Swaps in a nanobody against the PTS system lactose-specific EIIA component

The target is the PTS system lactose-specific EIIA component from Bacillota.

Target sequence: MESHEKTAFEIIAAAGDSFSLLIEAMKWAREGDFEKAEFKVKEADEILIKAHRLQTEIIVSETRGEKLEFSALLVHAQDHLMNAMLAKPFVLEIINLYKRLAQERGGK

Starting nanobody, numbered sequentially along the chain: DVQLVESGGGLVQAGGSLRLSCAASGFLLSDYSNYWGRQAPGKGREWVSGILASGSYKVYASSVKGRFTISRDNAKNTLYLQMNNLKPEDTALYYCAREERFFGGASIYWGQGTQVTVSS

Backbone model:
């Protein structure tokens, strides 16, 4: 098994990347490019899935009797993952709002 | 060393077709989302197409949708752009790109580009 510190850093990096992509998706939606906004959300989601799998590997390691040392780094990684997961549904709603605004302005 | 090398550009008449290639070295294309972009003379860079790292989703700018197709051959570590029904407006320097992220930021790697010129 790989060290828990390496896995925690990988989760932080992946969660950060996903969060940044979700922010970019809102920027594209604000500019009316909903195709690119959707692509950015899908990129973020693909990375979130990978981050979640890394978290699962830690849980599996613990259930096999491997000693899991509690650390501030691991807690920090969980915080980043949860923030990115929470951001996704809000970003989707904001994108839907921009779509609705664009339709109302374009339609008479 | 990370490198992206585009090829397959050239001069073509309107209505014609070209297939661009982007050979990657120093990394696996399948580990990243990959993009094609273009820059016409005197204009800013324009996003053209993207493909997810998994290959499960592809997207196109509205100006090329239905005419251009992105694909990737993971065994050859090469990204492709099939361009059909080319128009003079498609004349541009075409480049492939990948986004490299690190905590606290991101950077974009681009190739040198390959010139596509569409004559009327």

All structures and binding changes are computed rather than measured, reflecting how a predictive model judges each variant's interface.

Trial 1. The starting nanobody has no reliably modelled pose, so the contacts of its CDR3 residue A106 are unknown. Does A106->R leave binding intact?

Prediction: Yes, and it improves it. The arginine forms a salt bridge with target E24, which probably helps anchor the loop despite the target's positive K40 nearby. This variant becomes the parent sequence.

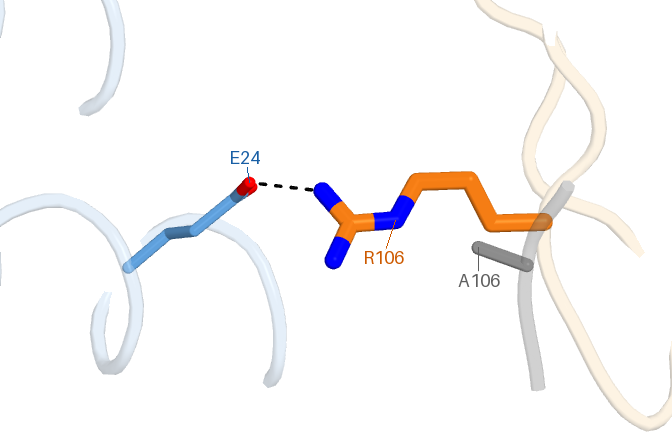
A106->R beside target E24, with the old side chain gray, the new one orange and the target blue. Here and below, any dashes link polar atoms that lie close in one sampled model; only those that persist from model to model count as bonds in the text.

Trial 2. In CDR1, S33 rests against target E43 and hydrogen-bonds to it. Does S33->T make the nanobody a weaker binder?

Prediction: No, a stronger one. Threonine keeps those contacts and also meets target F39, plausibly through its extra methyl group. Elsewhere, binder Y35 reaches target K36 and binder S56 bonds to target E46, while binder R101 leaves target D17. The swap is kept.

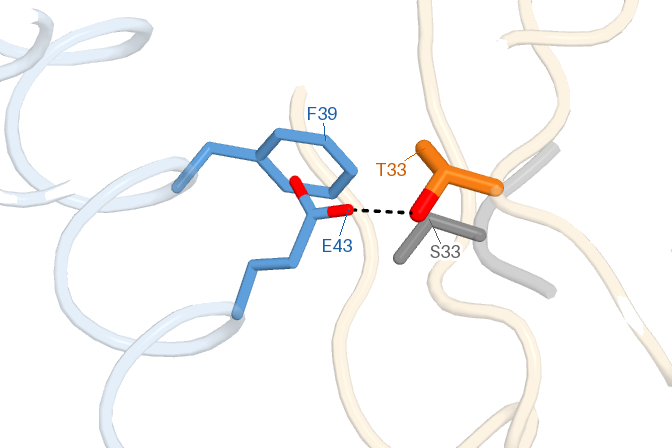
S33->T with target F39 and E43.

Trial 3. Binder R106 pairs with target E24. Does R106->H leave binding unchanged?

Prediction: No, binding goes down. Histidine makes no consistent contact, probably because it is too short and too rarely charged to sustain the salt bridge. R106 stays.

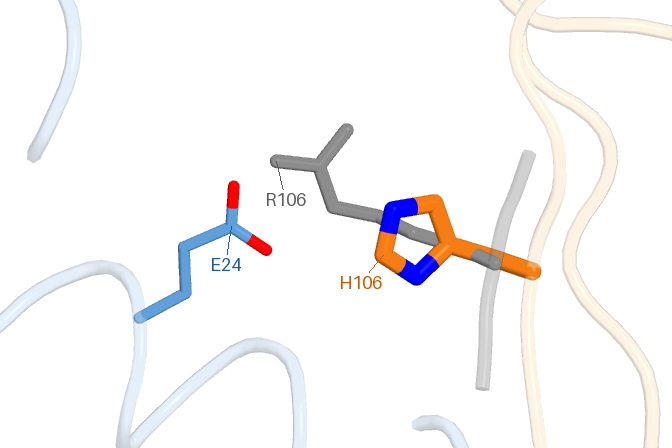
R106->H with target E24.

Trial 4. Tyrosine replaces the same arginine, the partner of target E24. Does R106->Y leave binding intact?

Prediction: No, it impairs binding severely, and the nanobody cannot be placed with confidence. With alanine, histidine and tyrosine all behind arginine, this position seems to favor a long, positive side chain.

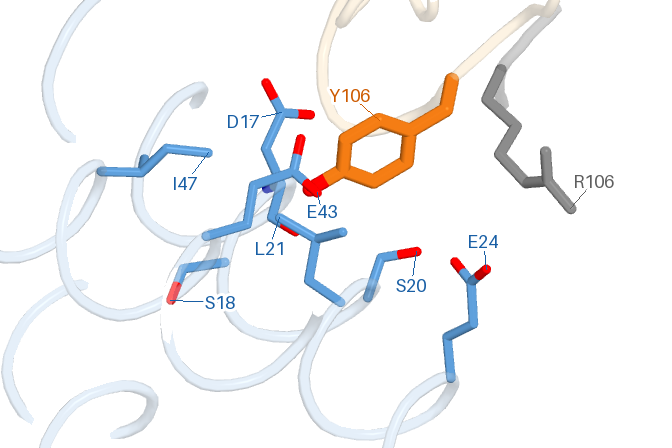
R106->Y overlaid on the parent's pose, with target residues including D17, L21 and E24.

Trial 5. In CDR2, V59 lies against target E35 and F39. Does V59->N weaken binding?

Prediction: No, binding is about the same. Asparagine still touches F39 and hydrogen-bonds to E35's side chain and backbone. Binder W47 trades target D33 for F39, and binder Y35 loses target K36, so gains and losses may cancel. The parent sequence keeps valine.

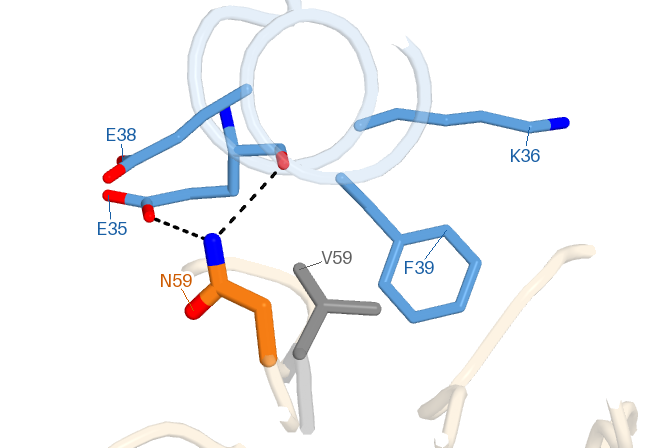
V59->N with target E35, K36, E38 and F39.

Trial 6. L52 in CDR2 nestles among target F39, K42, E43 and E46. Does L52->K leave binding unchanged?

Prediction: No, binding drops sharply, and no dependable pose emerges. Despite the nearby glutamates, a positive charge is probably costly to bury against F39 and beside K42. The swap is dropped.

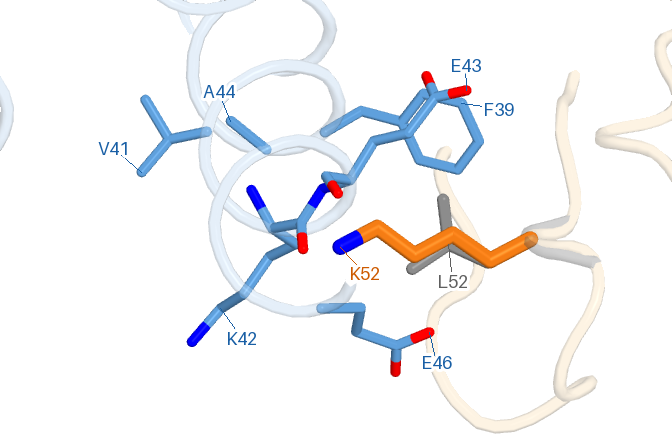
L52->K overlaid on the parent's pose, with target residues including F39, K42, E43 and E46.

Trial 7. I51 in CDR2 only grazes target F39. Does I51->V leave binding intact?

Prediction: Yes, essentially untouched. Valine brushes F39 just as lightly, suggesting that this side chain adds little to the interface, although binder R101 loses its hydrogen bond to target S20. I51 stays.

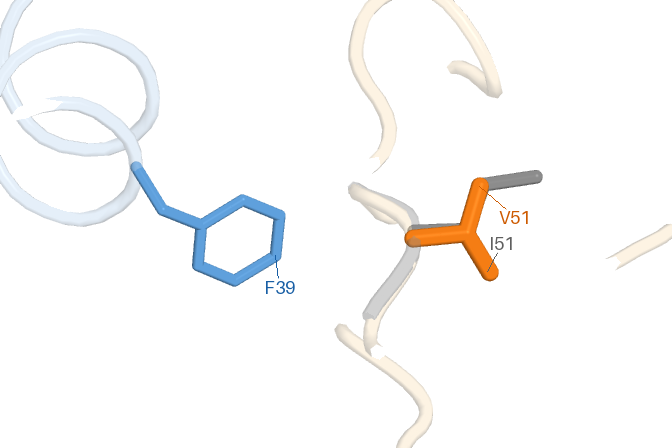
I51->V with target F39.

Trial 8. S54 in CDR2 hydrogen-bonds to target E46. Does S54->Y make the nanobody a weaker binder?

Prediction: Yes, much weaker, with no trustworthy pose. Tyrosine also has a hydroxyl, but its bulky ring likely cannot fit where serine approaches E46. Serine remains.

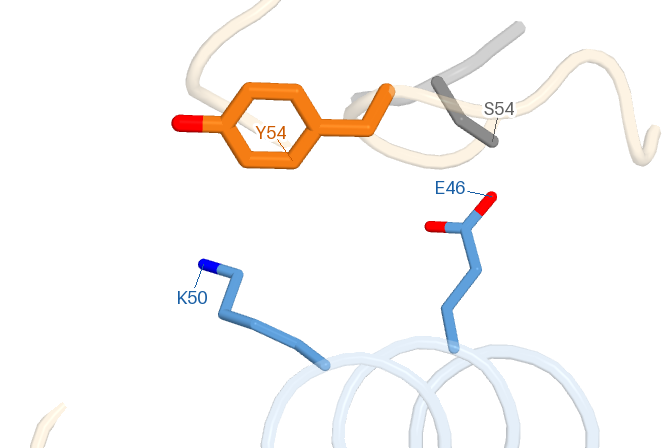
S54->Y with target E46 and K50.

Trial 9. Binder L52, touching target F39, K42, E43 and E46, gives way to its isomer. Does L52->I leave binding unchanged?

Prediction: No, binding goes down. Isoleucine loses K42 while keeping the others. It branches closer to the backbone, so shape appears to matter here as well as nonpolar character. Leucine stays.

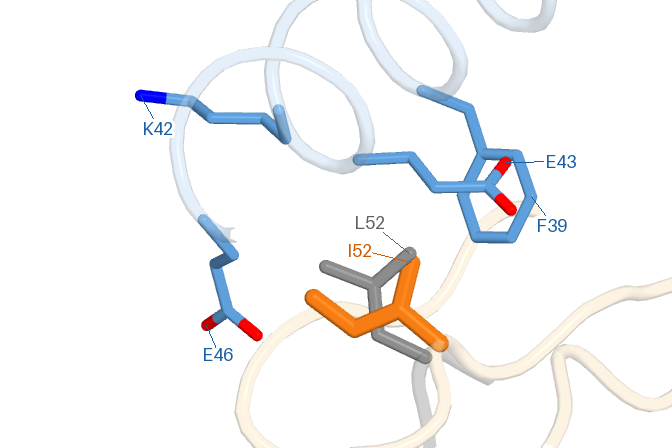
L52->I with target F39, K42, E43 and E46.

Trial 10. Y35 in CDR1 presses against target K36 and F39 and hydrogen-bonds to K40. Does Y35->T leave binding intact?

Prediction: No, it impairs binding greatly. Threonine has no lasting contact with the target, presumably because it cannot span the gap that tyrosine's ring fills. Binder R101 also loses its bond to target S20. Y35 is retained.

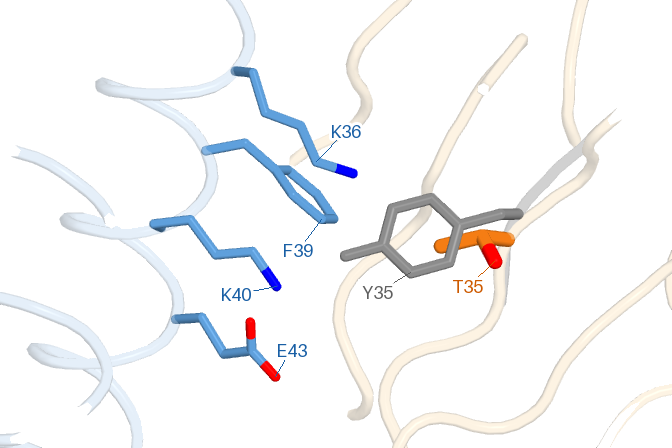
Y35->T with target K36, F39, K40 and E43.

Trial 11. G105 in CDR3 makes no consistent contact with the target. Does G105->I weaken binding?

Prediction: No, it strengthens it, though isoleucine makes no such contact either. Binder R101 now touches target D17 and binder F103 meets target I12 and A13, while binder L52 loses target E46. The effect looks indirect: replacing flexible glycine may settle the loop into a useful shape. The swap joins the parent sequence.

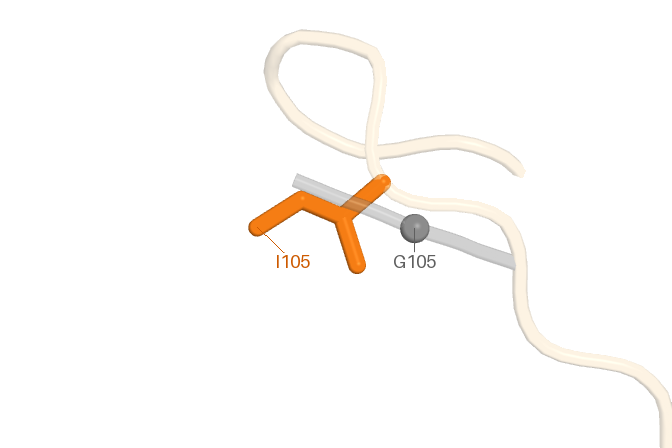
G105->I, with no target residue near enough to draw.

Trial 12. R101 in CDR3 lies along target D17 and L21, hydrogen-bonds to S20 and forms a salt bridge with E24, close to the target's positive K40. Does R101->F leave binding unchanged?

Prediction: No, binding falls. Phenylalanine preserves the packing but loses the hydrogen bond and salt bridge, which apparently outweigh any repulsion from K40. Arginine stays.

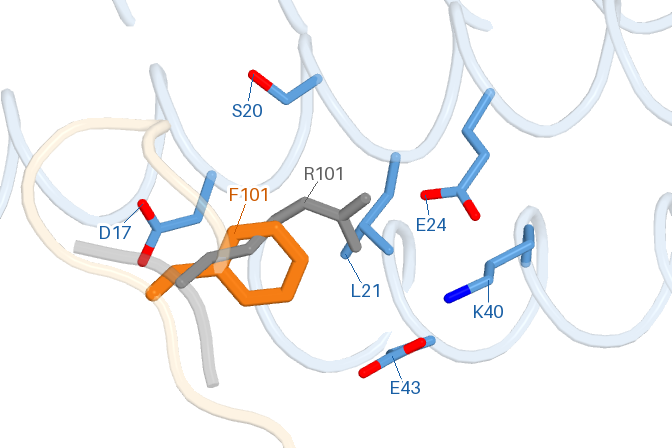
R101->F with target residues including D17, S20, L21 and E24.

Trial 13. Binder L52 now contacts target F39, K42 and E43. Does L52->H leave binding intact?

Prediction: No, it impairs binding. Histidine keeps those neighbors and adds hydrogen bonds to target E46 and the F39 backbone, so the contacts do not explain the loss. Burying a polar ring may cost more than the bonds repay. L52 remains.

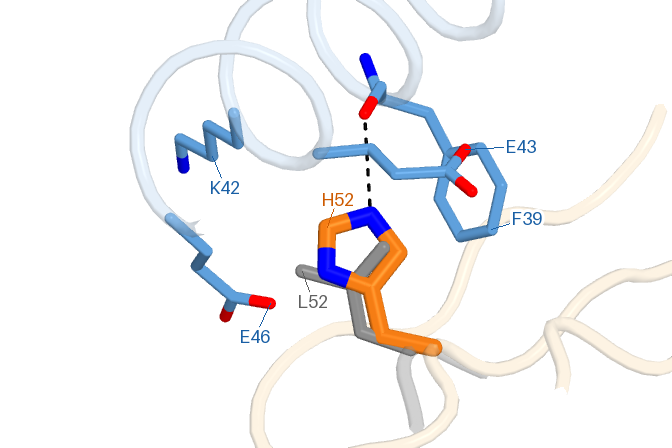
L52->H with target F39, K42, E43 and E46.

Trial 14. Y57 in CDR2 lies across target E38, F39 and K42, and hydrogen-bonds to E38. Does Y57->N make the nanobody a weaker binder?

Prediction: Yes, weaker. Asparagine still touches F39 and K42 but loses E38, probably for lack of reach. Binder K65 gains packing against target E35, while binder W47 loses it against target D33. The swap is set aside.

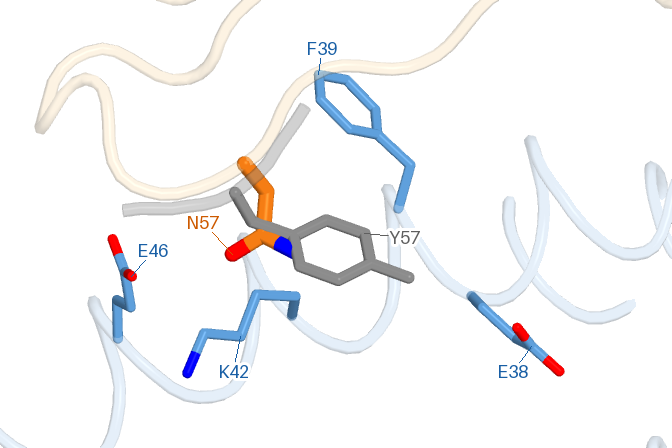
Y57->N with target E38, F39, K42 and E46.

Trial 15. F102 in CDR3 just skims target D17. Does F102->R leave binding unchanged?

Prediction: Yes, about unchanged. Arginine forms a salt bridge with target E10, and its backbone bonds to D17. These bring no clear gain, perhaps because water competes for the same groups. The parent sequence keeps F102.

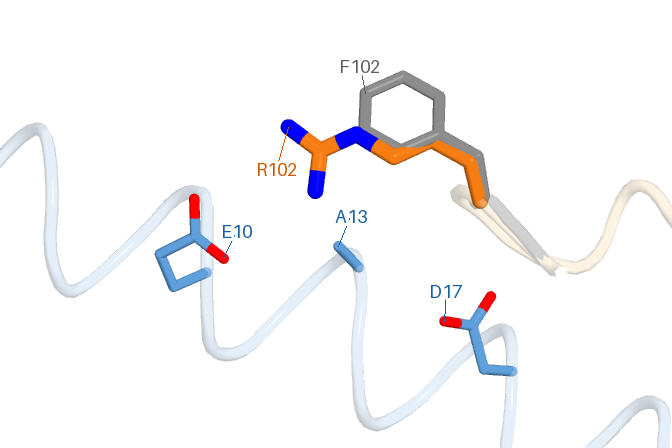
F102->R with target E10, A13 and D17.

Trial 16. G50 in CDR2 makes only glancing contact with target F39. Does G50->A leave binding intact?

Prediction: No, it impairs binding. Alanine settles against F39, but binder Y35 loses its own contact with that ring. The added methyl may displace a more valuable interaction. Glycine stays.

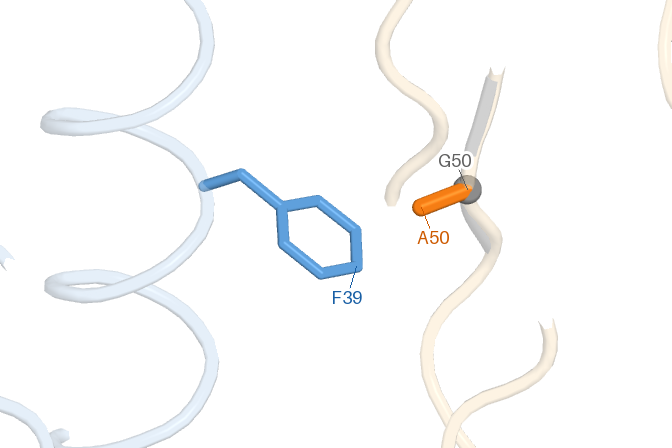
G50->A with target F39.

Trial 17. F103 in CDR3 covers target I12 and A13, while its backbone hydrogen-bonds to D17. Does F103->V weaken binding?

Prediction: Yes, binding is weaker. Valine keeps A13 and the backbone bond but no longer reaches I12, suggesting that this nonpolar patch suits a larger side chain. F103 remains.

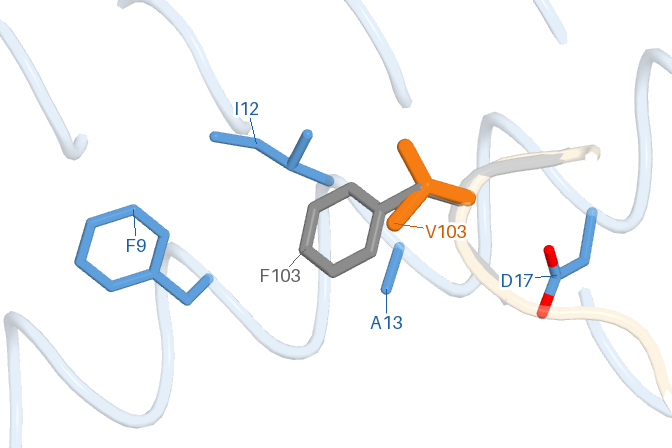
F103->V with target F9, I12, A13 and D17.

Trial 18. Binder V59 sits against target E35 and F39. Does V59->I leave binding unchanged?

Prediction: No, binding goes down. Isoleucine keeps F39 but trades E35 for target K36. Valine and asparagine both touch E35 and fare alike, so a compact side chain that preserves this contact may be what matters. Valine stays.

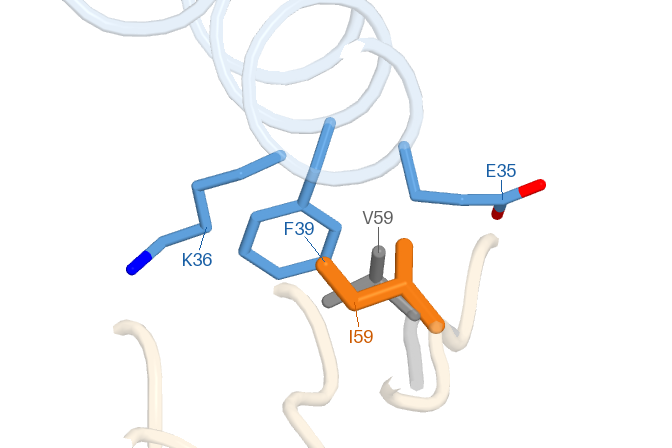
V59->I with target E35, K36 and F39.

The best design of the series carries S33->T, G105->I and A106->R. Its predicted binding is far better than that of the start, and its interface is modelled with moderate confidence.

Final sequence: DVQLVESGGGLVQAGGSLRLSCAASGFLLSDYTNYWGRQAPGKGREWVSGILASGSYKVYASSVKGRFTISRDNAKNTLYLQMNNLKPEDTALYYCAREERFFGIRSIYWGQGTQVTVSS

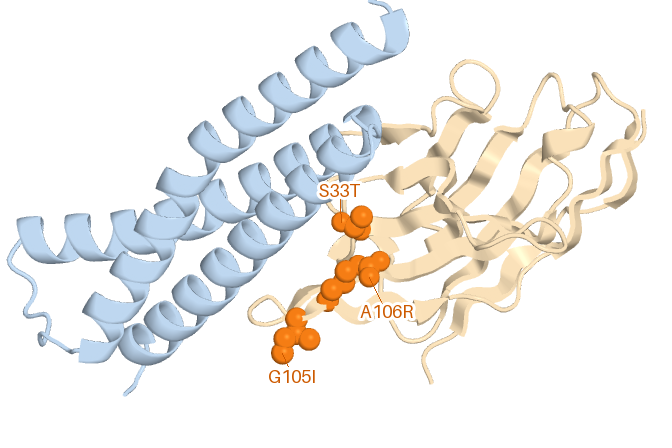
The final complex, with the target pale blue, the binder pale orange and side chains that differ from the start as orange spheres.

The predictions favor a binder that fits closely around target F39 and offers hydrogen bonds to the charged residues along the same helix. On the binder, that means threonine at 33, long aromatic tyrosines at 35 and 57, leucine at 52, a compact residue at 59 and glycine at 50 to leave room. Small serines at 54 and 56 bond to target E46. From the framework, W47 meets target W28, D33 and K36, and K65 pairs with target E35, though no trial varies either position.

In CDR3, the predictions favor arginine at 101 for target S20 and E24, a large nonpolar ring at 103 for target I12 and A13, and isoleucine over glycine at 105. The backbone at 103 and 104 bonds to target D17. Arginine is also preferred at 106, although its salt bridge with E24 is not among the final model's main contacts.

They disfavor replacing those arginines, shrinking the aromatics at 35, 57 or 103, adding bulk at 50, 54 or 59, and putting a charged, polar or differently branched residue at 52. Extra polar contacts alone, as at 52, 59 and 102, do not ensure better predicted binding.